A helical tryptophan lies at the heart of the binding site on this bacterial MbtH-like domain-containing protein, and all three binding loops of the starting nanobody reach it. None of the binders described here has been made or assayed, so structures and outcomes alike are predictions.

The target sequence is MSDTSEETYLVVTSEEGRYSIWPEYKDIPWGWRAEGTKGTKQACLDHIEKVWTDMRPLSLQRHMDGESQQ

The starting nanobody is EVQLVESGGGLVQPGGSLTLSCAASGFTYRILYMAWYRQAPGKKRELVAGVNIFGGTYYMDSVKGRFTISRDNAKNSVYLQMNSLRAEDTAVYYCAARAWVTEYQFSGYWGQGTLVTVSS

Predicted complex (target, then binder):
């Protein structure tokens, strides 16, 4: 069980469309960028899951997924 | 090992039909989203249709009413029924899936593609 629920995390995404969470205080790794969502660890995980289960209309998902930026 | 295997591509006349299938194996976590993309020679890859784990669907405008995506969660498979095919539908079709890879990382996977040629 994690005891880091008070720590702030960012949702990050890559050029290949991968998503992860990342501690706010650390520099974002090369090849990744902030998606714009931050919060507790669980809030960030829940956000990623909602994005990919609530995708109607998908045009928003393509924008967030970075496909148009290839 | 994670794999997406497409099948069902081939040569078909304009106005004809094909069903594409994609079987997913080796996934540890639920697959939240499956989709079909296509890429014609000299063009960028484009999203054709998608379906989430709850059955919600998306279609690009040019295929609405002609293509139907469906998903069988028990088989971890996704299907694309393509009707009223036209020459502009000629492309390599790729299956894609999005799933949790670890507790914290969510990623996409691609199949190797299946060719659909619509020609008289």
């Amino acid at each position: 069980m994690s005891d880091t629920s008070e720590e702030t995390y960012l949702v990050v995404t890559s050029e290949e469309g991968r998503y992860s969470i990342w501690p706010e205080y650390k520099d974002i790794p090369w090849g990744w960028r902030a998606e714009g969502t931050k919060g507790t660890k669980q809030a960030c995980l829940d956000h990623i899951e909602k994005v990919w289960t609530d995708m109607r209309p998908l045009s928003l998902q393509r924008h967030m997924d970075g496909e148009s930026q290839q | 090992e994670v794999q997406l295997v497409e099948s069902g591509g081939g040569l078909v006349q304009p106005g004809g039909s094909l069903t594409l299938s994609c079987a997913a194996s080796g996934f540890t976590y639920r697959i939240l989203y499956m989709a079909w993309y296509r890429q014609a020679p000299g063009k960028k890859r484009e999203l054709v249709a998608g379906v989430n784990i709850f059955g919600g669907t998306y279609y690009m405008d040019s295929v609405k009413g002609r293509f139907t995506i469906s998903r069988d969660n028990a088989k971890n498979s996704v299907y694309l029924q393509m009707n009223s095919l036209r020459a502009e539908d000629t492309a390599v079709y790729y299956c894609a899936a999005r799933a949790w890879v670890t507790e914290y990382q969510f990623s996409g996977y691609w199949g190797q593609g299946t060719l659909v040629t619509v020609s008289s």

Residues are numbered sequentially along each chain, without an antibody scheme. Each candidate is built on and compared with the template, meaning the best design so far.

L32Y, in the binder's CDR1, is expected to hurt. Leu32 rests against target Glu49, Trp52 and Thr53, whereas the tyrosine variant cannot be placed reliably. The ring may be too large for this spot beside the helix.

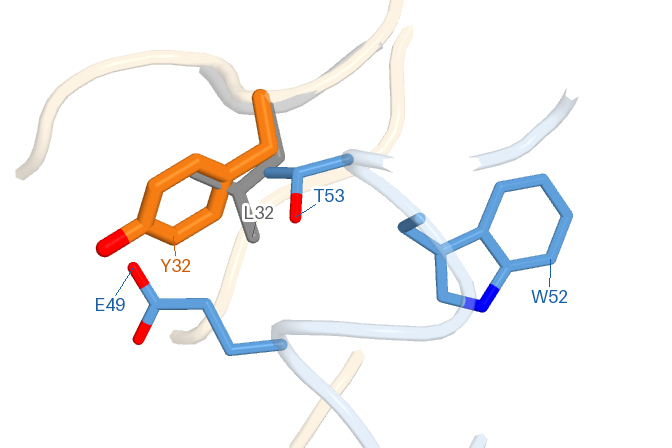
L32Y is laid onto the earlier pose near target Glu49, Trp52 and Thr53, with the old side chain gray, the new one orange and target residues blue. Here and below, any dashes link polar atoms that lie close in one sampled model; the description keeps to bonds found in a majority of the models.

With R98L, in CDR3, the modelled interface deteriorates. Binder Arg98 lies against target Trp52, hydrogen-bonds to the Gly17 backbone and forms a salt bridge with Asp65. Leucine can supply neither polar interaction, which may explain why its pose is uncertain.

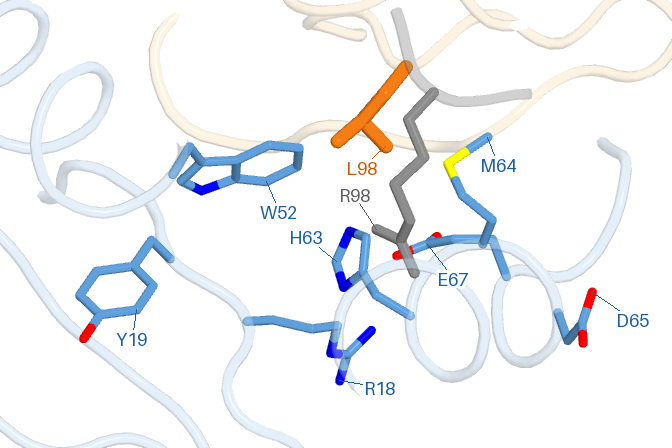
R98L is shown with target Arg18, Tyr19, Trp52 and Asp65.

W100R, also in CDR3, is expected to help, and this candidate becomes the template. Binder Trp100 covers target Leu45 and Ile48, while arginine instead pairs with the negative charge of Glu49. The pose shifts: binder Tyr104 gains a backbone-to-backbone hydrogen bond with target Ile21, binder Phe106 takes over from it against target Leu45, and binder Tyr58 reaches target Met55. Meanwhile, binder Tyr33 leaves target Trp52, and binder Arg98 loses its bond to target Gly17. The benefit may reflect both the salt bridge and this rearrangement.

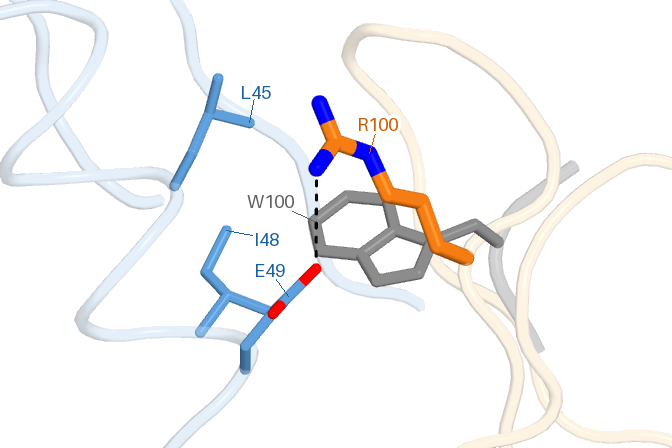
W100R is shown beside target Leu45, Ile48 and Glu49.

The modelled interface deteriorates with L32S. The binder's serine hydrogen-bonds to target Glu49, where leucine offers packing, and the nanobody adopts a different pose. Together with the tyrosine result, this suggests a preference for a medium-sized nonpolar side chain.

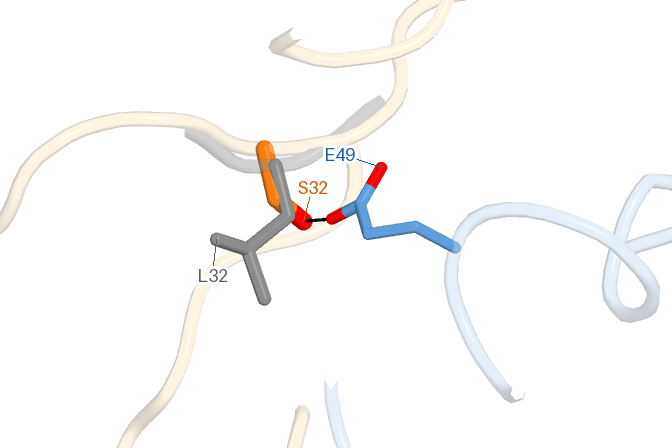
L32S is shown with target Glu49, the old binder laid onto the new pose.

The CDR3 replacement E103D is expected to hurt. Binder Glu103 forms a salt bridge with target Lys41, but aspartate merely grazes target Leu45. Since the charge is unchanged, the shorter reach is the likely cause.

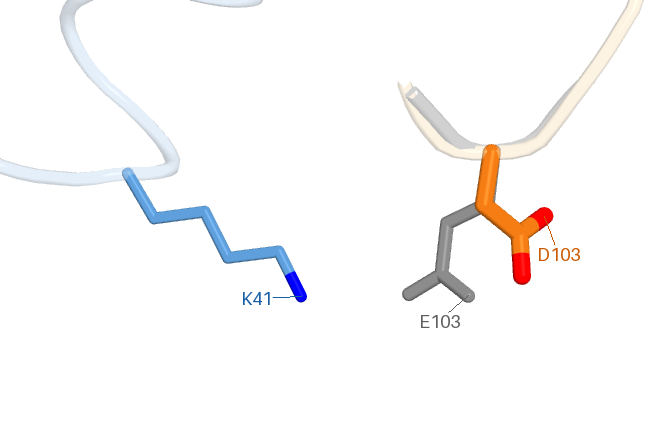
E103D is shown next to target Lys41.

R30Y+N52S alters CDR1 and CDR2, and the modelled interface deteriorates. Binder Tyr30 touches and hydrogen-bonds to target Glu49 but lacks arginine's salt bridge. Binder Ser52 still meets target Thr53, yet loses asparagine's hydrogen bond to that backbone and its contact with target Met55. Either replacement could be responsible.

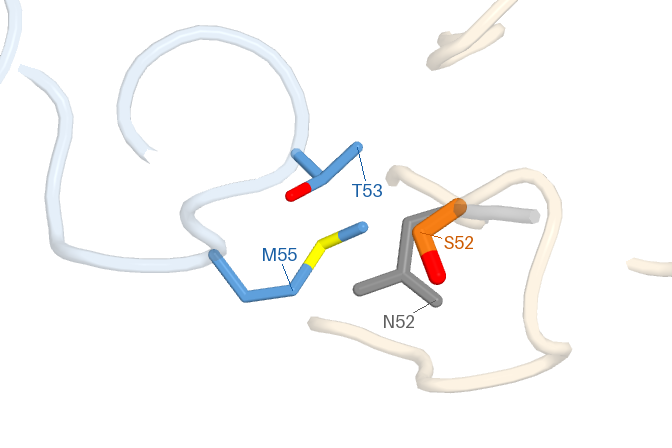
N52S is shown with target Thr53 and Met55.

R98W+G108W, both in CDR3, is expected to hurt greatly. In the template, Arg98 leans on target Trp52 and Gly108 just brushes it; with both replaced, no dependable pose emerges. Two added indole rings could crowd this area, although their separate effects are unknown.

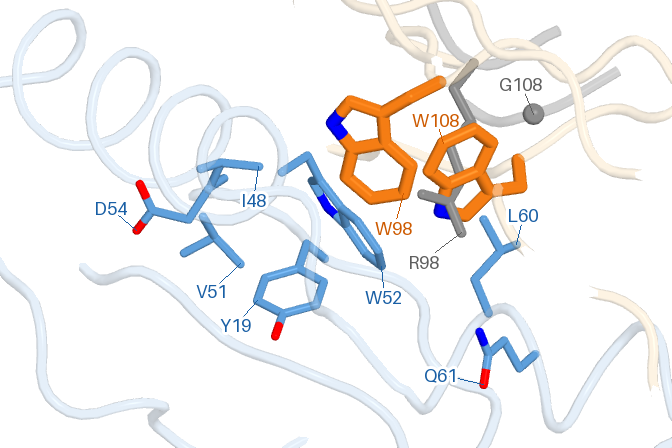
R98W+G108W is shown among target Tyr19, Ile48, Val51, Trp52 and Asp54.

Under T57I+R98Y, the modelled interface deteriorates. Binder Thr57, in CDR2, has only a glancing contact with target Met55, while binder Arg98 sits on target Trp52. The candidate's placement is too uncertain to assign new contacts. The result fits a preference for arginine at position 98, though isoleucine may contribute to the loss.

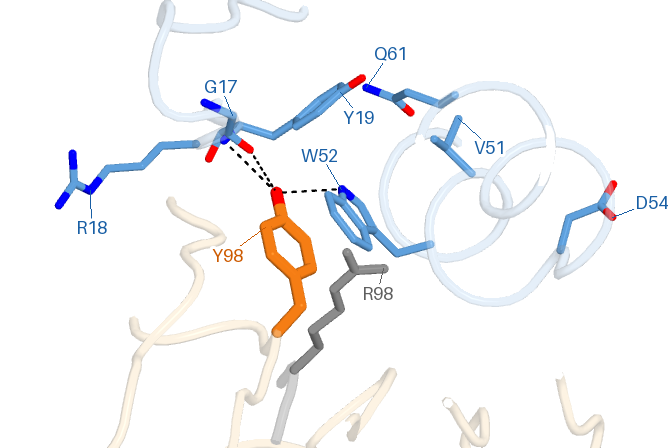
R98Y is shown near target Gly17, Tyr19, Trp52 and Asp54.

Q105M, in CDR3, leaves the modelled interface essentially unchanged, and the template keeps glutamine. Binder Gln105 scarcely reaches target Tyr19 and Ser20, whereas methionine settles against target Arg18 and Trp32. The contacts do not explain why this added packing brings no advantage.

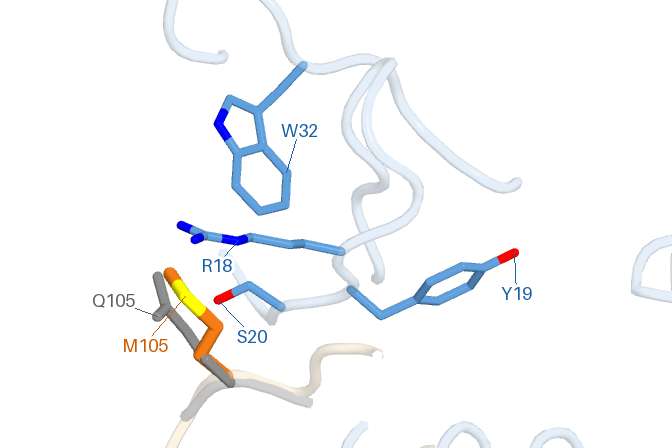
Q105M is shown with target Arg18, Tyr19, Ser20 and Trp32.

S107G, further along CDR3, is expected to hurt severely. Binder Ser107 rests against target Arg18, and the glycine variant has no well-defined pose. Removing the side chain may both sacrifice that contact and make the loop too flexible.

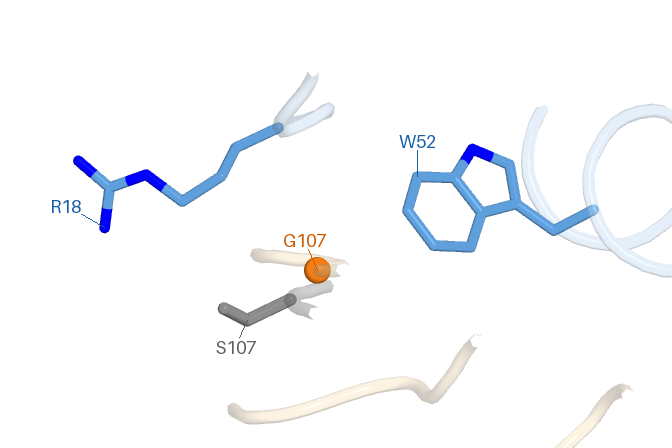
S107G is shown beside target Arg18 and Trp52.

With R100A, the modelled interface deteriorates. Alanine cannot reproduce the salt bridge from binder Arg100 to target Glu49, and the binding mode becomes uncertain. The earlier gain therefore seems to depend on arginine itself, beyond the removal of tryptophan's bulk.

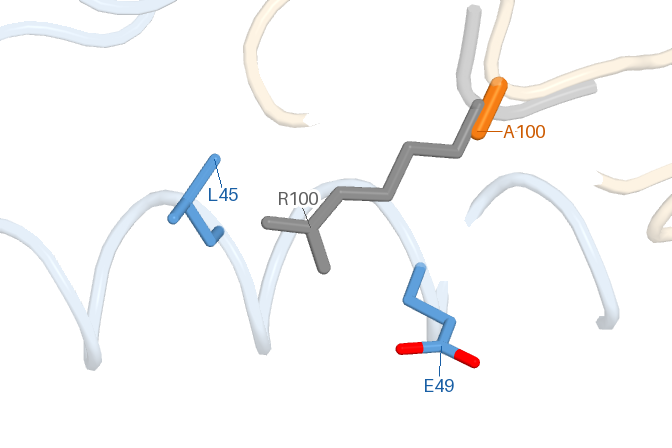
R100A is shown with target Leu45 and Glu49.

With G108P, the modelled interface improves greatly, giving a new template. Where binder Gly108 only skims target Trp52, proline fits against target Gly17 and Arg18. Its ring adds nonpolar surface and restricts the backbone, plausibly holding CDR3 in a suitable shape. The gain comes despite the loss of the backbone bond between binder Tyr104 and target Ile21.

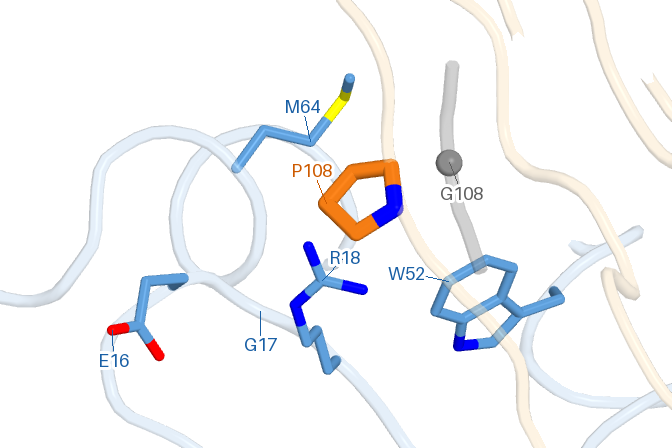
G108P is shown with target Glu16, Gly17, Arg18 and Trp52.

Y58E+Q105L, spanning CDR2 and CDR3, is expected to help, and both replacements enter the template. Binder Glu58 retains tyrosine's contact with target Met55 but gives up Pro57. Binder Leu105 exchanges glutamine's marginal contacts for packing against target Arg18, while binder Phe106 withdraws from target Leu45. Leucine may suit the aliphatic part of the target's arginine, but methionine reaches that residue without benefit, and neither replacement can be credited alone.

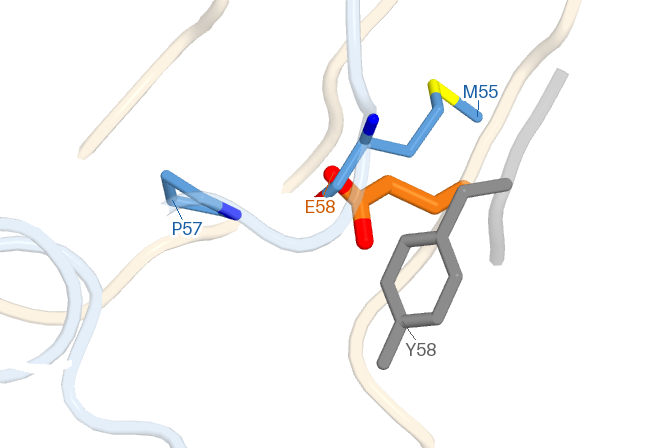
Y58E is shown near target Met55 and Pro57.

L105D is expected to hurt. The binder's aspartate hydrogen-bonds to target Ser20, but positions 105 and 107 both lose their packing against target Arg18. Although binder Leu32 gains contact with target Thr53, covering the arginine appears to matter more than these additions.

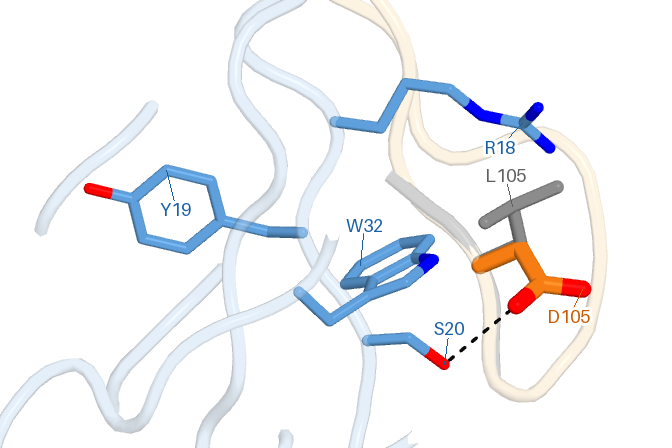
L105D is shown with target Arg18, Tyr19, Ser20 and Trp32.

For S107D+P108H, the modelled interface deteriorates. Binder Asp107 stays against target Arg18, replacing serine's hydrogen bond with a salt bridge. Binder His108 bonds to the target's Glu16 backbone and still touches Gly17, but lacks proline's contacts with Arg18 and Trp52. The new polar interactions may not repay the loss of proline's fit and rigidity, though the two effects cannot be separated.

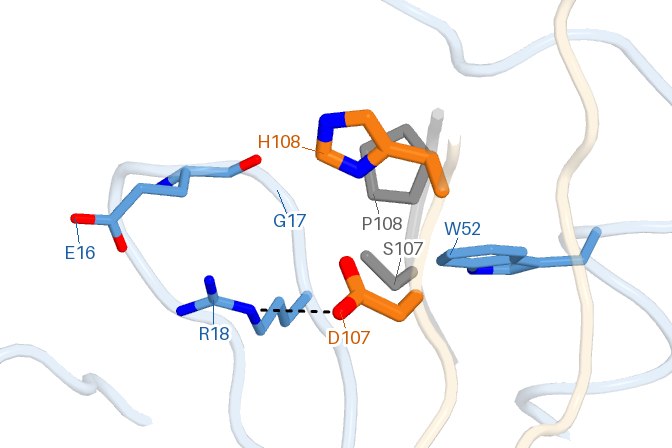
S107D+P108H is shown with target Glu16, Gly17, Arg18 and Trp52.

Y104H+S107M is expected to hurt substantially. Binder His104 keeps the backbone hydrogen bond to target Ser20 and the contact with Ile21, but loses tyrosine's reach to Lys41 and Leu45. Binder Met107 touches target Arg18 without serine's hydrogen bond. As the pose shifts, binder Phe106 regains target Leu45, while binder Leu105 and Pro108 both leave target Arg18. The damage seems spread across the loop and could stem from either replacement.

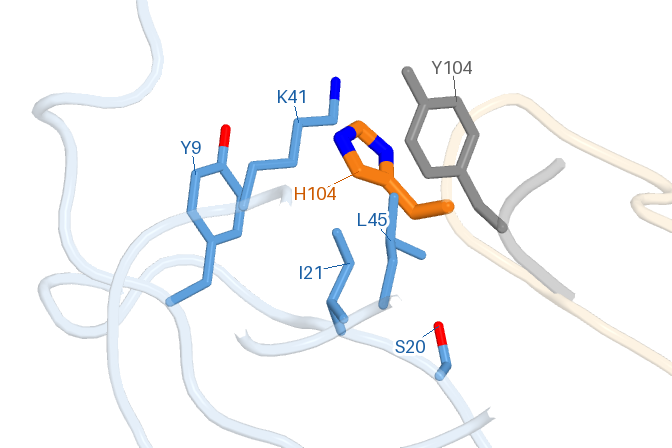
Y104H is shown among target Tyr9, Ser20, Ile21, Lys41 and Leu45.

The best design overall carries Y58E+W100R+Q105L+G108P. Its interface is confidently modelled and is predicted to be far better than that of the starting nanobody.

Its sequence is EVQLVESGGGLVQPGGSLTLSCAASGFTYRILYMAWYRQAPGKKRELVAGVNIFGGTEYMDSVKGRFTISRDNAKNSVYLQMNSLRAEDTAVYYCAARARVTEYLFSPYWGQGTLVTVSS

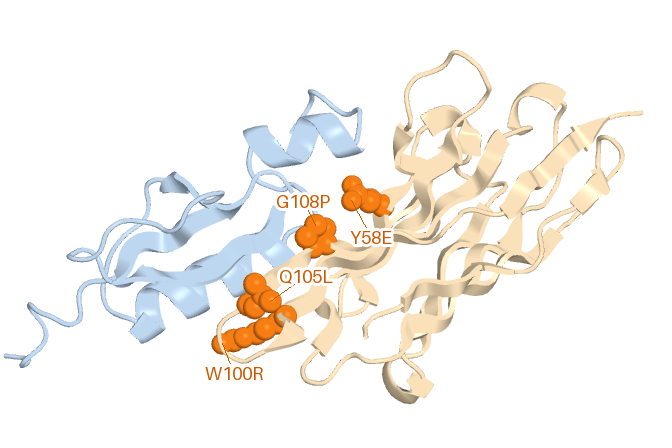
The whole final complex shows the target in pale blue and the binder in pale orange, with side chains that differ from the start as orange spheres.

The predictions favor a binder whose CDR3 spans the target's strand from Gly17 to Ile21 and the neighboring helical surface. Aromatic residues at binder positions 104 and 106 link these regions, bonding through their backbones to target Ser20 and Tyr19 while reaching across to the helical face. Around target Arg18, the preferred arrangement is proline at binder position 108, a small hydrogen-bonding serine at 107, and leucine over aspartate at 105. Target Trp52 is best met by binder Arg98 and a medium-sized nonpolar Leu32, alongside Phe106 and Pro108. Arginines at binder positions 30 and 100 complement target Glu49, glutamate at 103 is favored for its reach toward target Lys41, and CDR2 covers target Thr53 and Met55.

The predictions disfavor tyrosine or serine at binder position 32, replacing the arginines at 98 and 100, glycine at 107, and trading the close packing around target Arg18 for additional polar contacts.